# Nanobody substitutions against a DUF1653 domain-containing protein

The target was a DUF1653 domain-containing protein from a Candidatus Saccharibacteria bacterium.

Target sequence: MNENPSYVECRERLFRAGRAVPVGSVWRHYKGSLYLIEGINLDSTAFEPRIGYRPTEQRGVSFSRLMSEWFEVIPLESGRSVPRYIPADKPYSS

Starting nanobody (numbered sequentially, not by an antibody scheme): QVQLQESGGGLVQAGGSLRLSCAASGSITDDNRMGWYRQAPGKQREFVAISYRGAAFYAGSVKGRFTISRDNAKNTVYLQMNSLEPEDTAVYYCNVFLGRDLYWGQGTQVTVSA

Structure prediction before any mutation:
Amino acid sequence: MNENPSYVECRERLFRAGRAVPVGSVWRHYKGSLYLIEGINLDSTAFEPRIGYRPTEQRGVSFSRLMSEWFEVIPLESGRSVPRYIPADKPYSS
Amino acid sequence: QVQLQESGGGLVQAGGSLRLSCAASGSITDDNRMGWYRQAPGKQREFVAISYRGAAFYAGSVKGRFTISRDNAKNTVYLQMNSLEPEDTAVYYCNVFLGRDLYWGQGTQVTVSA
Repeated sequence: MNENPSYVECRERLFRAGRAVPVGSVWRHYKGSLYLIEGINLDSTAFEPRIGYRPTEQRGVSFSRLMSEWFEVIPLESGRSVPRYIPADKPYSS
Repeated sequence: QVQLQESGGGLVQAGGSLRLSCAASGSITDDNRMGWYRQAPGKQREFVAISYRGAAFYAGSVKGRFTISRDNAKNTVYLQMNSLEPEDTAVYYCNVFLGRDLYWGQGTQVTVSA
């Protein structure tokens, strides 16, 4: 599929992304850092959702990551795999 | 402890379809993220699809061809795979994030021949 999605479809993609990763929510990276979700955009090449976020304690910076990468799992040295990010109310098992 | 059992893998020709199922041994709600990941030989396990909080998300390479769905009453997640391509060949794993842990199934092989 190589055609650009309609604006209706773009809005639907953003809505679905926001249900899973709400703007204003706080997420914990698997290394322990906390991040605030500042916005969700569509990547203008592939029209995939991207998460805009910053460290909770660092204003003035903003990062972007594809939704698909947001939900990746990371292999640890112990052999376990953990989510890259989880909502802050669900800490990782140590 | 949750156990997951995938089923539905197999050998299929390019352009064909398969439906994967993953049954969990515990009670599952929409707040428990369930997903499908895949791993081809020599590659890292990669994201395919998740169902979470009433929404579904897909890797770009499978969007439009794969559909994740779930039946919480049966504690089961499904992956409908259409228009399969040889690049989809991999072991497909389901997972669930429950409590503080991510639980994985053993995987089911999907092989797509040209």

The structures, and the binding outcomes drawn from them, were computed rather than measured.

1. Ile50Leu and Tyr52Arg changed the binder's CDR2, where both original residues lay against target Phe71 and Tyr52 also touched target Ala20. Predicted affinity fell sharply, and the starting design remained the parent. The variant could not be placed reliably on the target. A charge beside these nonpolar residues was plausibly costly, although the leucine may have contributed.

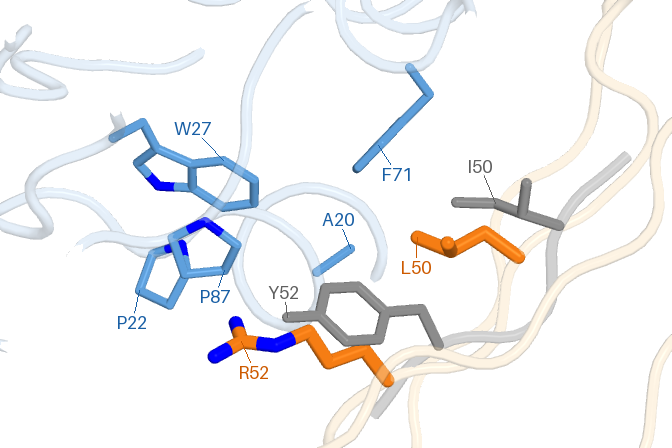
Tyr52Arg and Ile50Leu near target Ala20, Trp27 and Phe71, with old side chains in gray, new ones in orange and target residues in blue. Each close-up shows one of several predicted models, with close polar atoms joined by dashes; the text counts only contacts that most of the models share.

2. Arg33Ile in CDR1 was paired with Phe57Trp in CDR2. Arg33 had contacted target Phe71 and Pro83, while Phe57 had rested on the target's helical residues Arg16, Ala17, Ala20 and Met67. The pair was predicted to be strongly deleterious and was dropped. No dependable complex emerged, leaving both the lost arginine and the larger ring as possible causes.

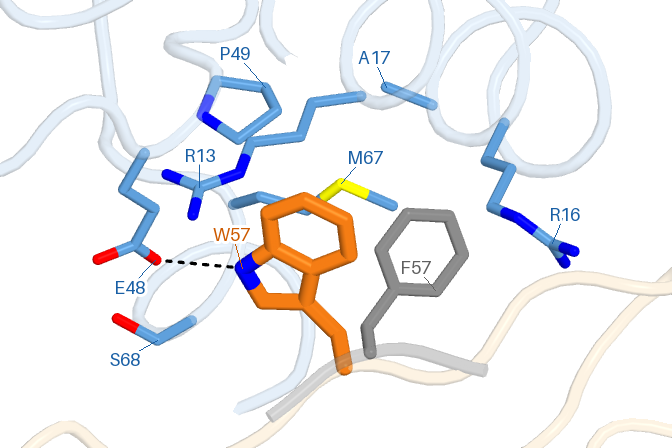
Phe57Trp beside target Arg16, Ala17 and Met67.

3. Ala55Val altered a CDR2 contact with target Arg16, and Asp101Asn replaced a CDR3 residue hydrogen-bonded to target Ser93. The step was predicted to be neutral, so the parent stayed. Val55 reached target Arg19 as well as Arg16, Asn101 had no stable partner, and binder Arg100 came near the like-charged target Arg28. Small gains and losses may have cancelled.

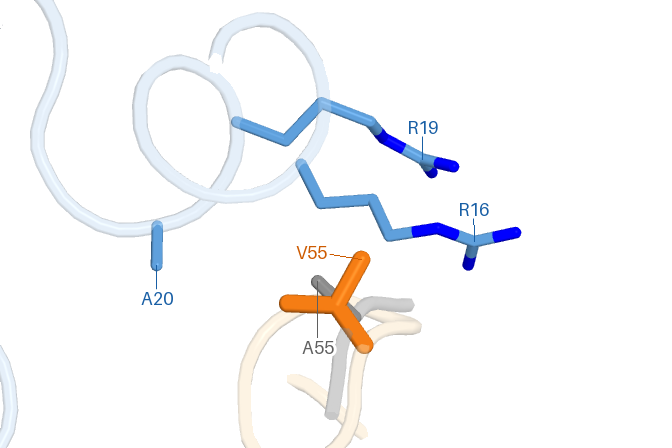
Ala55Val with target Arg16, Arg19 and Ala20.

4. Tyr52Glu and Gly54Ser both fell in CDR2, where the tyrosine had covered target Ala20 and Phe71 and the glycine had grazed target Arg19. By the model, the variant was far less likely to bind, and it was discarded. Its position on the target was uncertain. A carboxylate would probably suit the nonpolar patch poorly, but the serine's effect could not be separated.

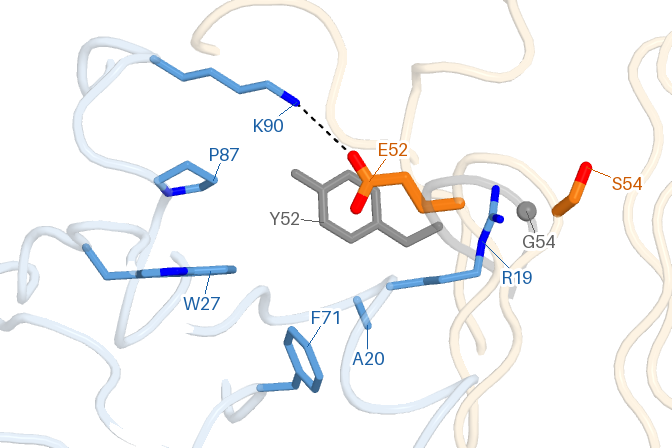
Tyr52Glu and Gly54Ser near target Arg19, Ala20 and Phe71.

5. Ile50Pro was combined with Arg100Ile in CDR3. Ile50 had touched target Phe71, and the backbone of Arg100 had hydrogen-bonded to target Ser93. The variant greatly underperformed the parent in silico and was not kept. No binding mode could be trusted. Proline lacks an amide hydrogen and restricts the backbone, so it may have distorted the start of CDR2.

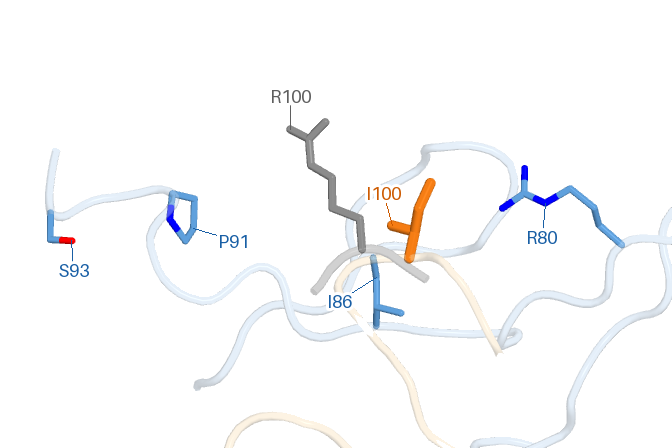
Arg100Ile near target Ile86, Pro91 and Ser93.

6. Phe57Trp enlarged the ring lying on the target's helices, while Arg100Thr changed the residue whose backbone held target Ser93. Binding was predicted to be much weaker, and the parent was retained. The model found no convincing arrangement of the chains. The shared result with step 2 suggested that tryptophan fitted poorly, though it was never tested alone.

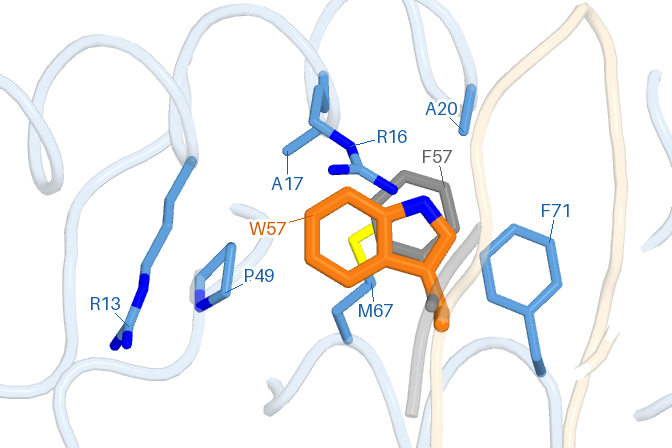
Phe57Trp among target Arg16, Ala20, Met67 and Phe71.

7. Phe57Ser and Phe97Asn replaced two binder rings, one against target Arg16, Ala17, Ala20 and Met67, the other in CDR3 against target Pro83 and Ile86. Predicted affinity fell, and neither was kept. Ser57 hydrogen-bonded to target Glu48 and the Ser68 backbone, while Asn97 only brushed target Pro83. The new polar bonds apparently did not repay the lost nonpolar packing.

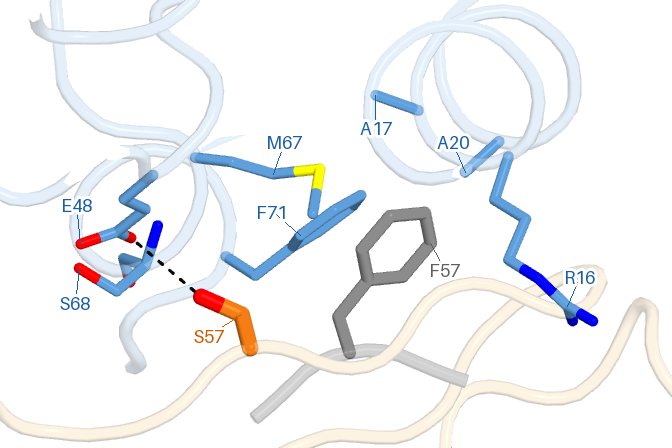
Phe57Ser with target Glu48, Met67 and Ser68.

8. Phe97Val, made alone, shrank the CDR3 side chain that had lain across target Pro83 and Ile86. It was predicted to be beneficial, and the variant became the parent. Val97 kept only the Pro83 contact, but binder Tyr52, Arg100 and Leu102 gained contacts with target Trp27, Ile86 and Ser81, respectively. A smaller, still nonpolar residue may have let the surrounding interface settle closer.

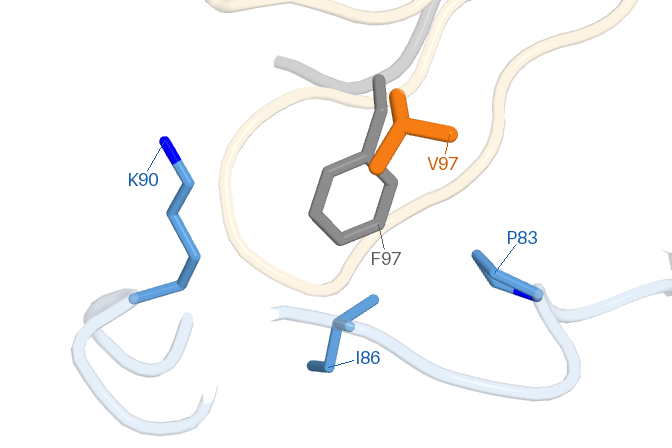
Phe97Val beside target Pro83, Ile86 and Lys90.

9. Arg33Glu reversed the charge of a residue that touched target Phe71 and bonded to its backbone, and Leu102Ser changed a CDR3 contact with target Val73, Ser81 and Pro83. Predicted affinity fell steeply, so the parent stood. Glu33 still touched Phe71 but lost the bond, Ser102 traded packing for hydrogen bonds to the target Ser81 backbone, and binder Asp31 lost a salt bridge to target Lys90. Either substitution could have been responsible.

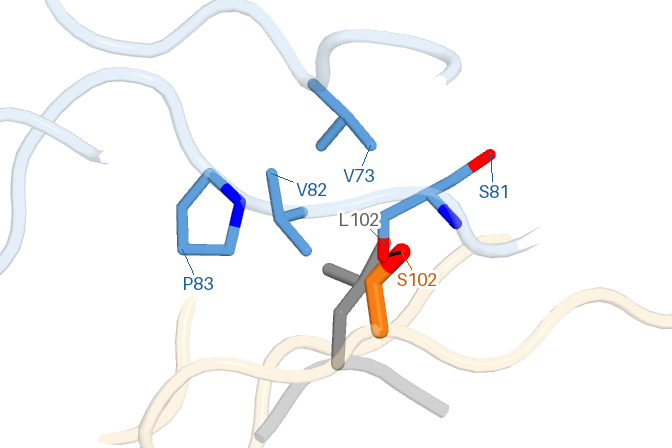
Leu102Ser next to target Val73, Ser81 and Pro83.

10. Asp101Gln put a longer, uncharged side chain in place of the aspartate bonded to target Ser93. It was predicted to be deleterious and was rejected. Gln101 found no lasting contact, binder Arg33 lost its bond to target Phe71, and binder Val97 left target Pro83. These indirect losses may have mattered more than the Ser93 bond, which had also disappeared in the neutral step 3.

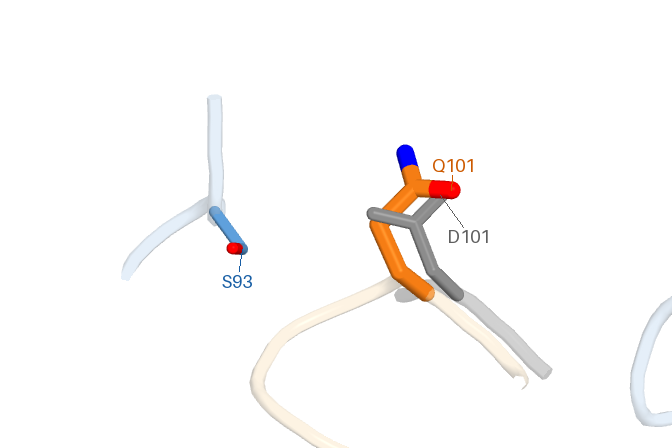
Asp101Gln with target Ser93.

11. Asp30Ser changed a CDR1 residue with no persistent target contact, and Ala55Glu changed the alanine against target Arg16. Predicted affinity rose, and both passed into the new parent. Glu55 formed salt bridges with target Arg16 and Arg19, while Ser30 stayed unengaged. Charge pairing on this basic helix was the likeliest, though unproven, explanation. The gain came despite binder Asp101 and Leu102 losing target Ser93 and Ser81, respectively.

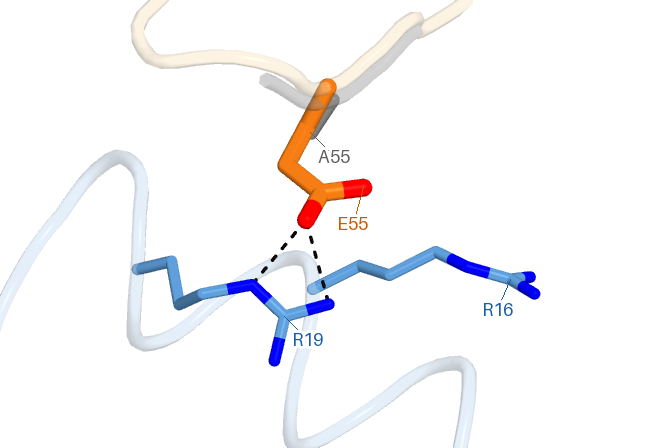
Ala55Glu beside target Arg16 and Arg19.

12. Arg33Lys altered the side chain resting on target Phe71, and Glu55Tyr replaced the acid paired with target Arg16 and Arg19. The variant underperformed in silico and was set aside. Lys33 touched Phe71 and bonded to its backbone, while binder Tyr37 lost its own bond there. Tyr55 lay on target Arg16 and Ala20 but could not form salt bridges, which probably contributed to the decline.

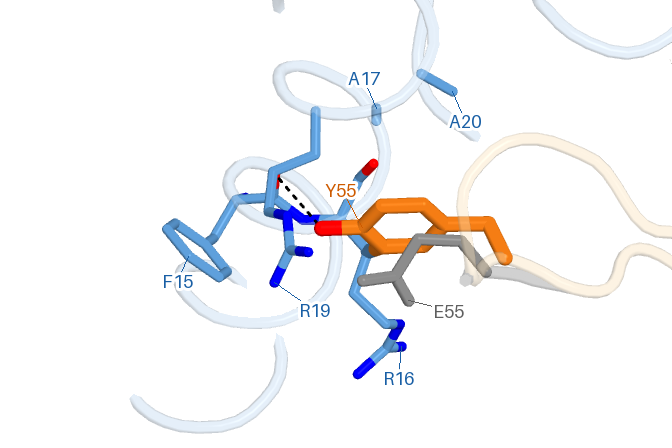
Glu55Tyr near target Arg16, Arg19 and Ala20.

13. Phe57Ser, this time alone, removed the ring that met target Arg16, Ala17, Ala20 and Met67. The variant was predicted to bind far more weakly and was dropped. Serine managed only a glancing contact with Met67. This step isolated the importance of Phe57, whose ring presumably buried a surface that a small polar residue left exposed.

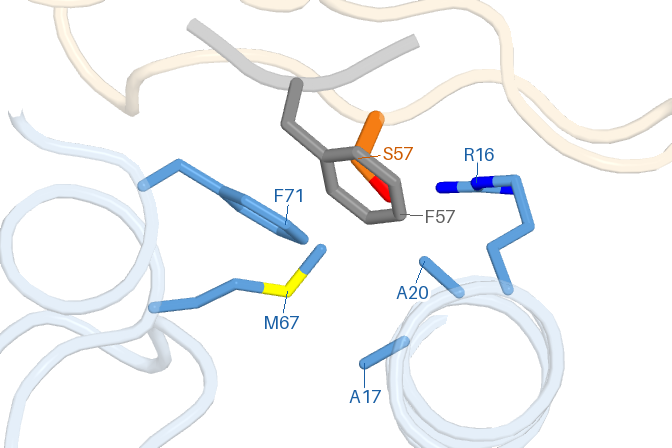
Phe57Ser among target Arg16, Ala17, Ala20 and Met67.

14. Ala56Thr changed a CDR2 residue with no regular target partner, and Leu102Asn replaced the leucine on target Val73 and Pro83. The pair was predicted to bind more tightly, giving a new parent. Thr56 remained out of steady contact. Asn102 kept Pro83, bonded to the target Ser81 backbone and used its own backbone to bond target Arg80. Binder framework residues Tyr37, Gln44 and Arg45 gained contacts with target Glu72, Pro75 and Val73, respectively. Combining hydrogen bonds with packing may have suited this strand, although a contribution from Thr56 remained possible.

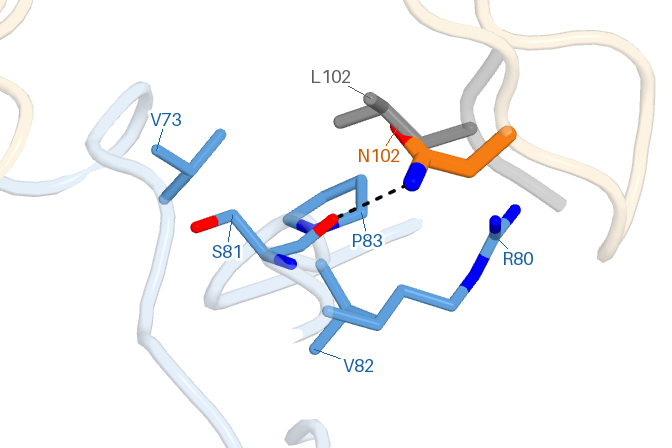
Leu102Asn alongside target Arg80, Ser81 and Pro83.

15. Tyr52Thr shortened the residue spanning target Ala20, Trp27 and Phe71, and Phe57Tyr added a hydroxyl to the ring on the target's helices. The step was predicted to be highly deleterious and was not adopted. Thr52 retained only Ala20, Tyr57 shifted to target Pro49, Met67 and Phe71, and binder Arg53 lost its hold on target Ala20. CDR2 seemed to have slipped, through either change or both.

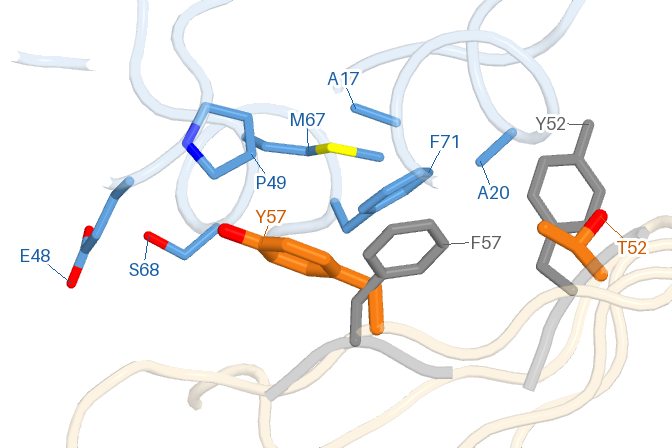
Phe57Tyr and Tyr52Thr with target Ala20, Pro49, Met67 and Phe71.

16. Glu55Ala removed the acid that touched target Arg16 and formed a salt bridge with Arg19, while Val97Met lengthened the residue on target Pro83. By the model, binding became much less likely, and the parent was unchanged. Ala55 touched only Arg16, Met97 moved to target Ile86, and binder Arg33, Tyr52 and Asn102 each lost an interaction. Lost charge pairing and renewed bulk at position 97 were both plausible causes.

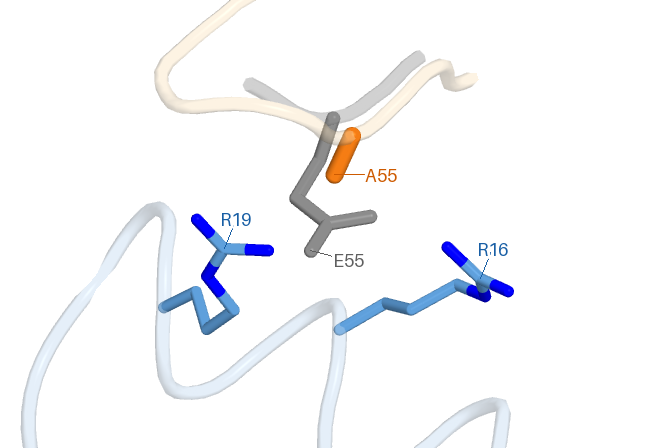
Glu55Ala next to target Arg16 and Arg19.

17. Arg53Lys replaced a CDR2 residue that touched target Ala20 and bonded to its backbone, and Phe57Ser took the ring off the nearby helical patch. Predicted affinity fell by a wide margin, and both were discarded. The complex was too uncertain for contacts to be read. Given step 13, losing Phe57 was probably sufficient, so little could be inferred about the lysine.

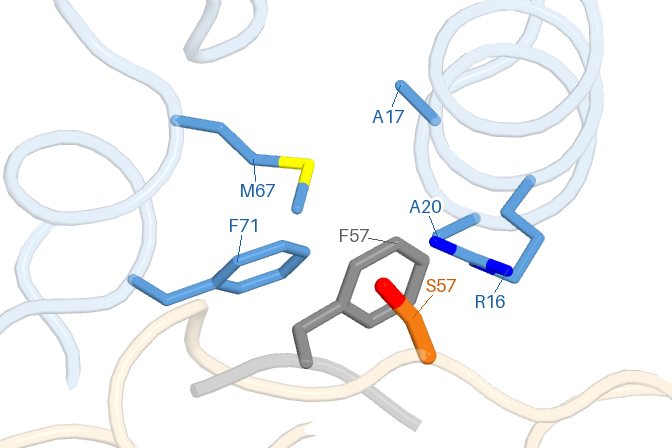
Phe57Ser near target Arg16, Ala20, Met67 and Phe71.

18. Arg33Lys and Tyr52Glu changed two binder residues that met target Phe71, with Tyr52 also reaching target Ala20 and Trp27. The variant underperformed severely in silico and was not carried forward. It had no reliable placement. As in steps 1 and 4, a charge had replaced the ring at position 52, consistent with a preference for an uncharged aromatic there.

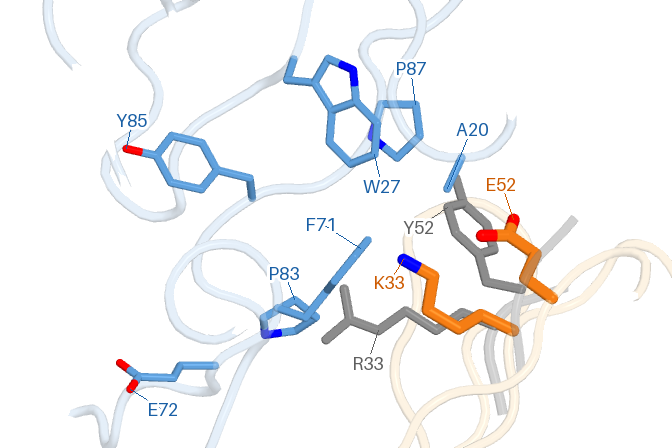
Arg33Lys and Tyr52Glu, overlaid on the parent's pose, near target Ala20, Trp27 and Phe71.

19. Arg33Thr shortened the residue bonded to the target Phe71 backbone, and Asn102Ser shortened the one engaging target Arg80, Ser81 and Pro83. Far weaker binding was predicted, and the parent was kept. Thr33 had no sustained contact, and binder Tyr37 lost target Phe71, Glu72 and Val73. Ser102 touched target Val73 and still bonded to Ser81. The losses around Phe71 may have outweighed new bonds from binder Asp101 to target Arg80 and binder Trp104 to target Ser81.

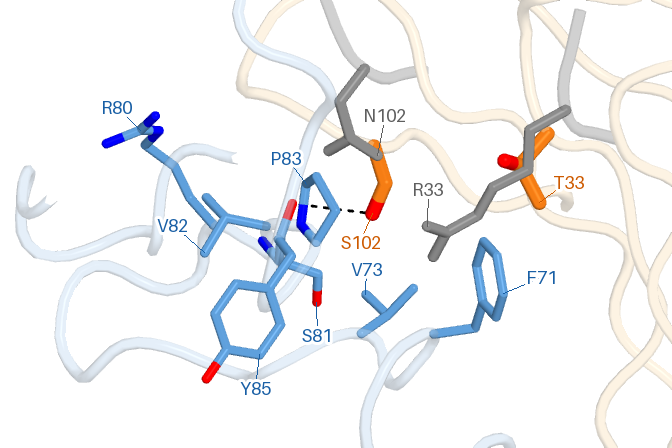
Asn102Ser and Arg33Thr with target Phe71, Val73, Ser81 and Pro83.

The best design came from step 14 and carried Asp30Ser, Ala55Glu, Ala56Thr, Phe97Val and Leu102Asn. It was predicted to bind far more tightly than the starting nanobody, with a confidently modelled interface.

Final sequence: QVQLQESGGGLVQAGGSLRLSCAASGSITSDNRMGWYRQAPGKQREFVAISYRGETFYAGSVKGRFTISRDNAKNTVYLQMNSLEPEDTAVYYCNVVLGRDNYWGQGTQVTVSA

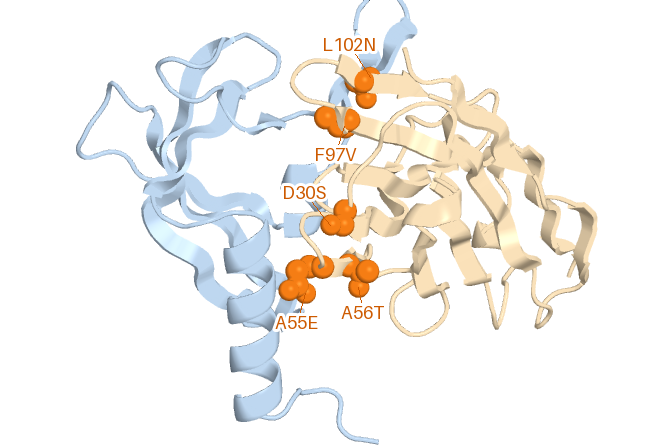
The final complex, with the target in pale blue, the binder in pale orange and side chains that differ from the start as orange spheres.

The predictions favored a binder that surrounded target Phe71 with Arg33, Phe47, Ile50 and Tyr52, and bonded to its backbone through Arg33 and Tyr37. On the target's helices, they favored phenylalanine at binder position 57 and an acid at 55, facing target Arg16 and Arg19. Along the target's strands, they favored a compact nonpolar residue at binder position 97 against target Pro83, and asparagine at 102 bonding to target Arg80 and Ser81, with binder Trp104 covering target Val73.

Single substitutions supported Phe57, Val97 and aspartate over glutamine at 101; the other preferences rested on paired changes or modelled contacts. The predictions disfavored variants that replaced binder Arg33 or Ile50, put a charged or small residue at 52, removed the acid at 55, or carried serine at 102. They also disfavored every variant that replaced Phe57, even with another aromatic ring.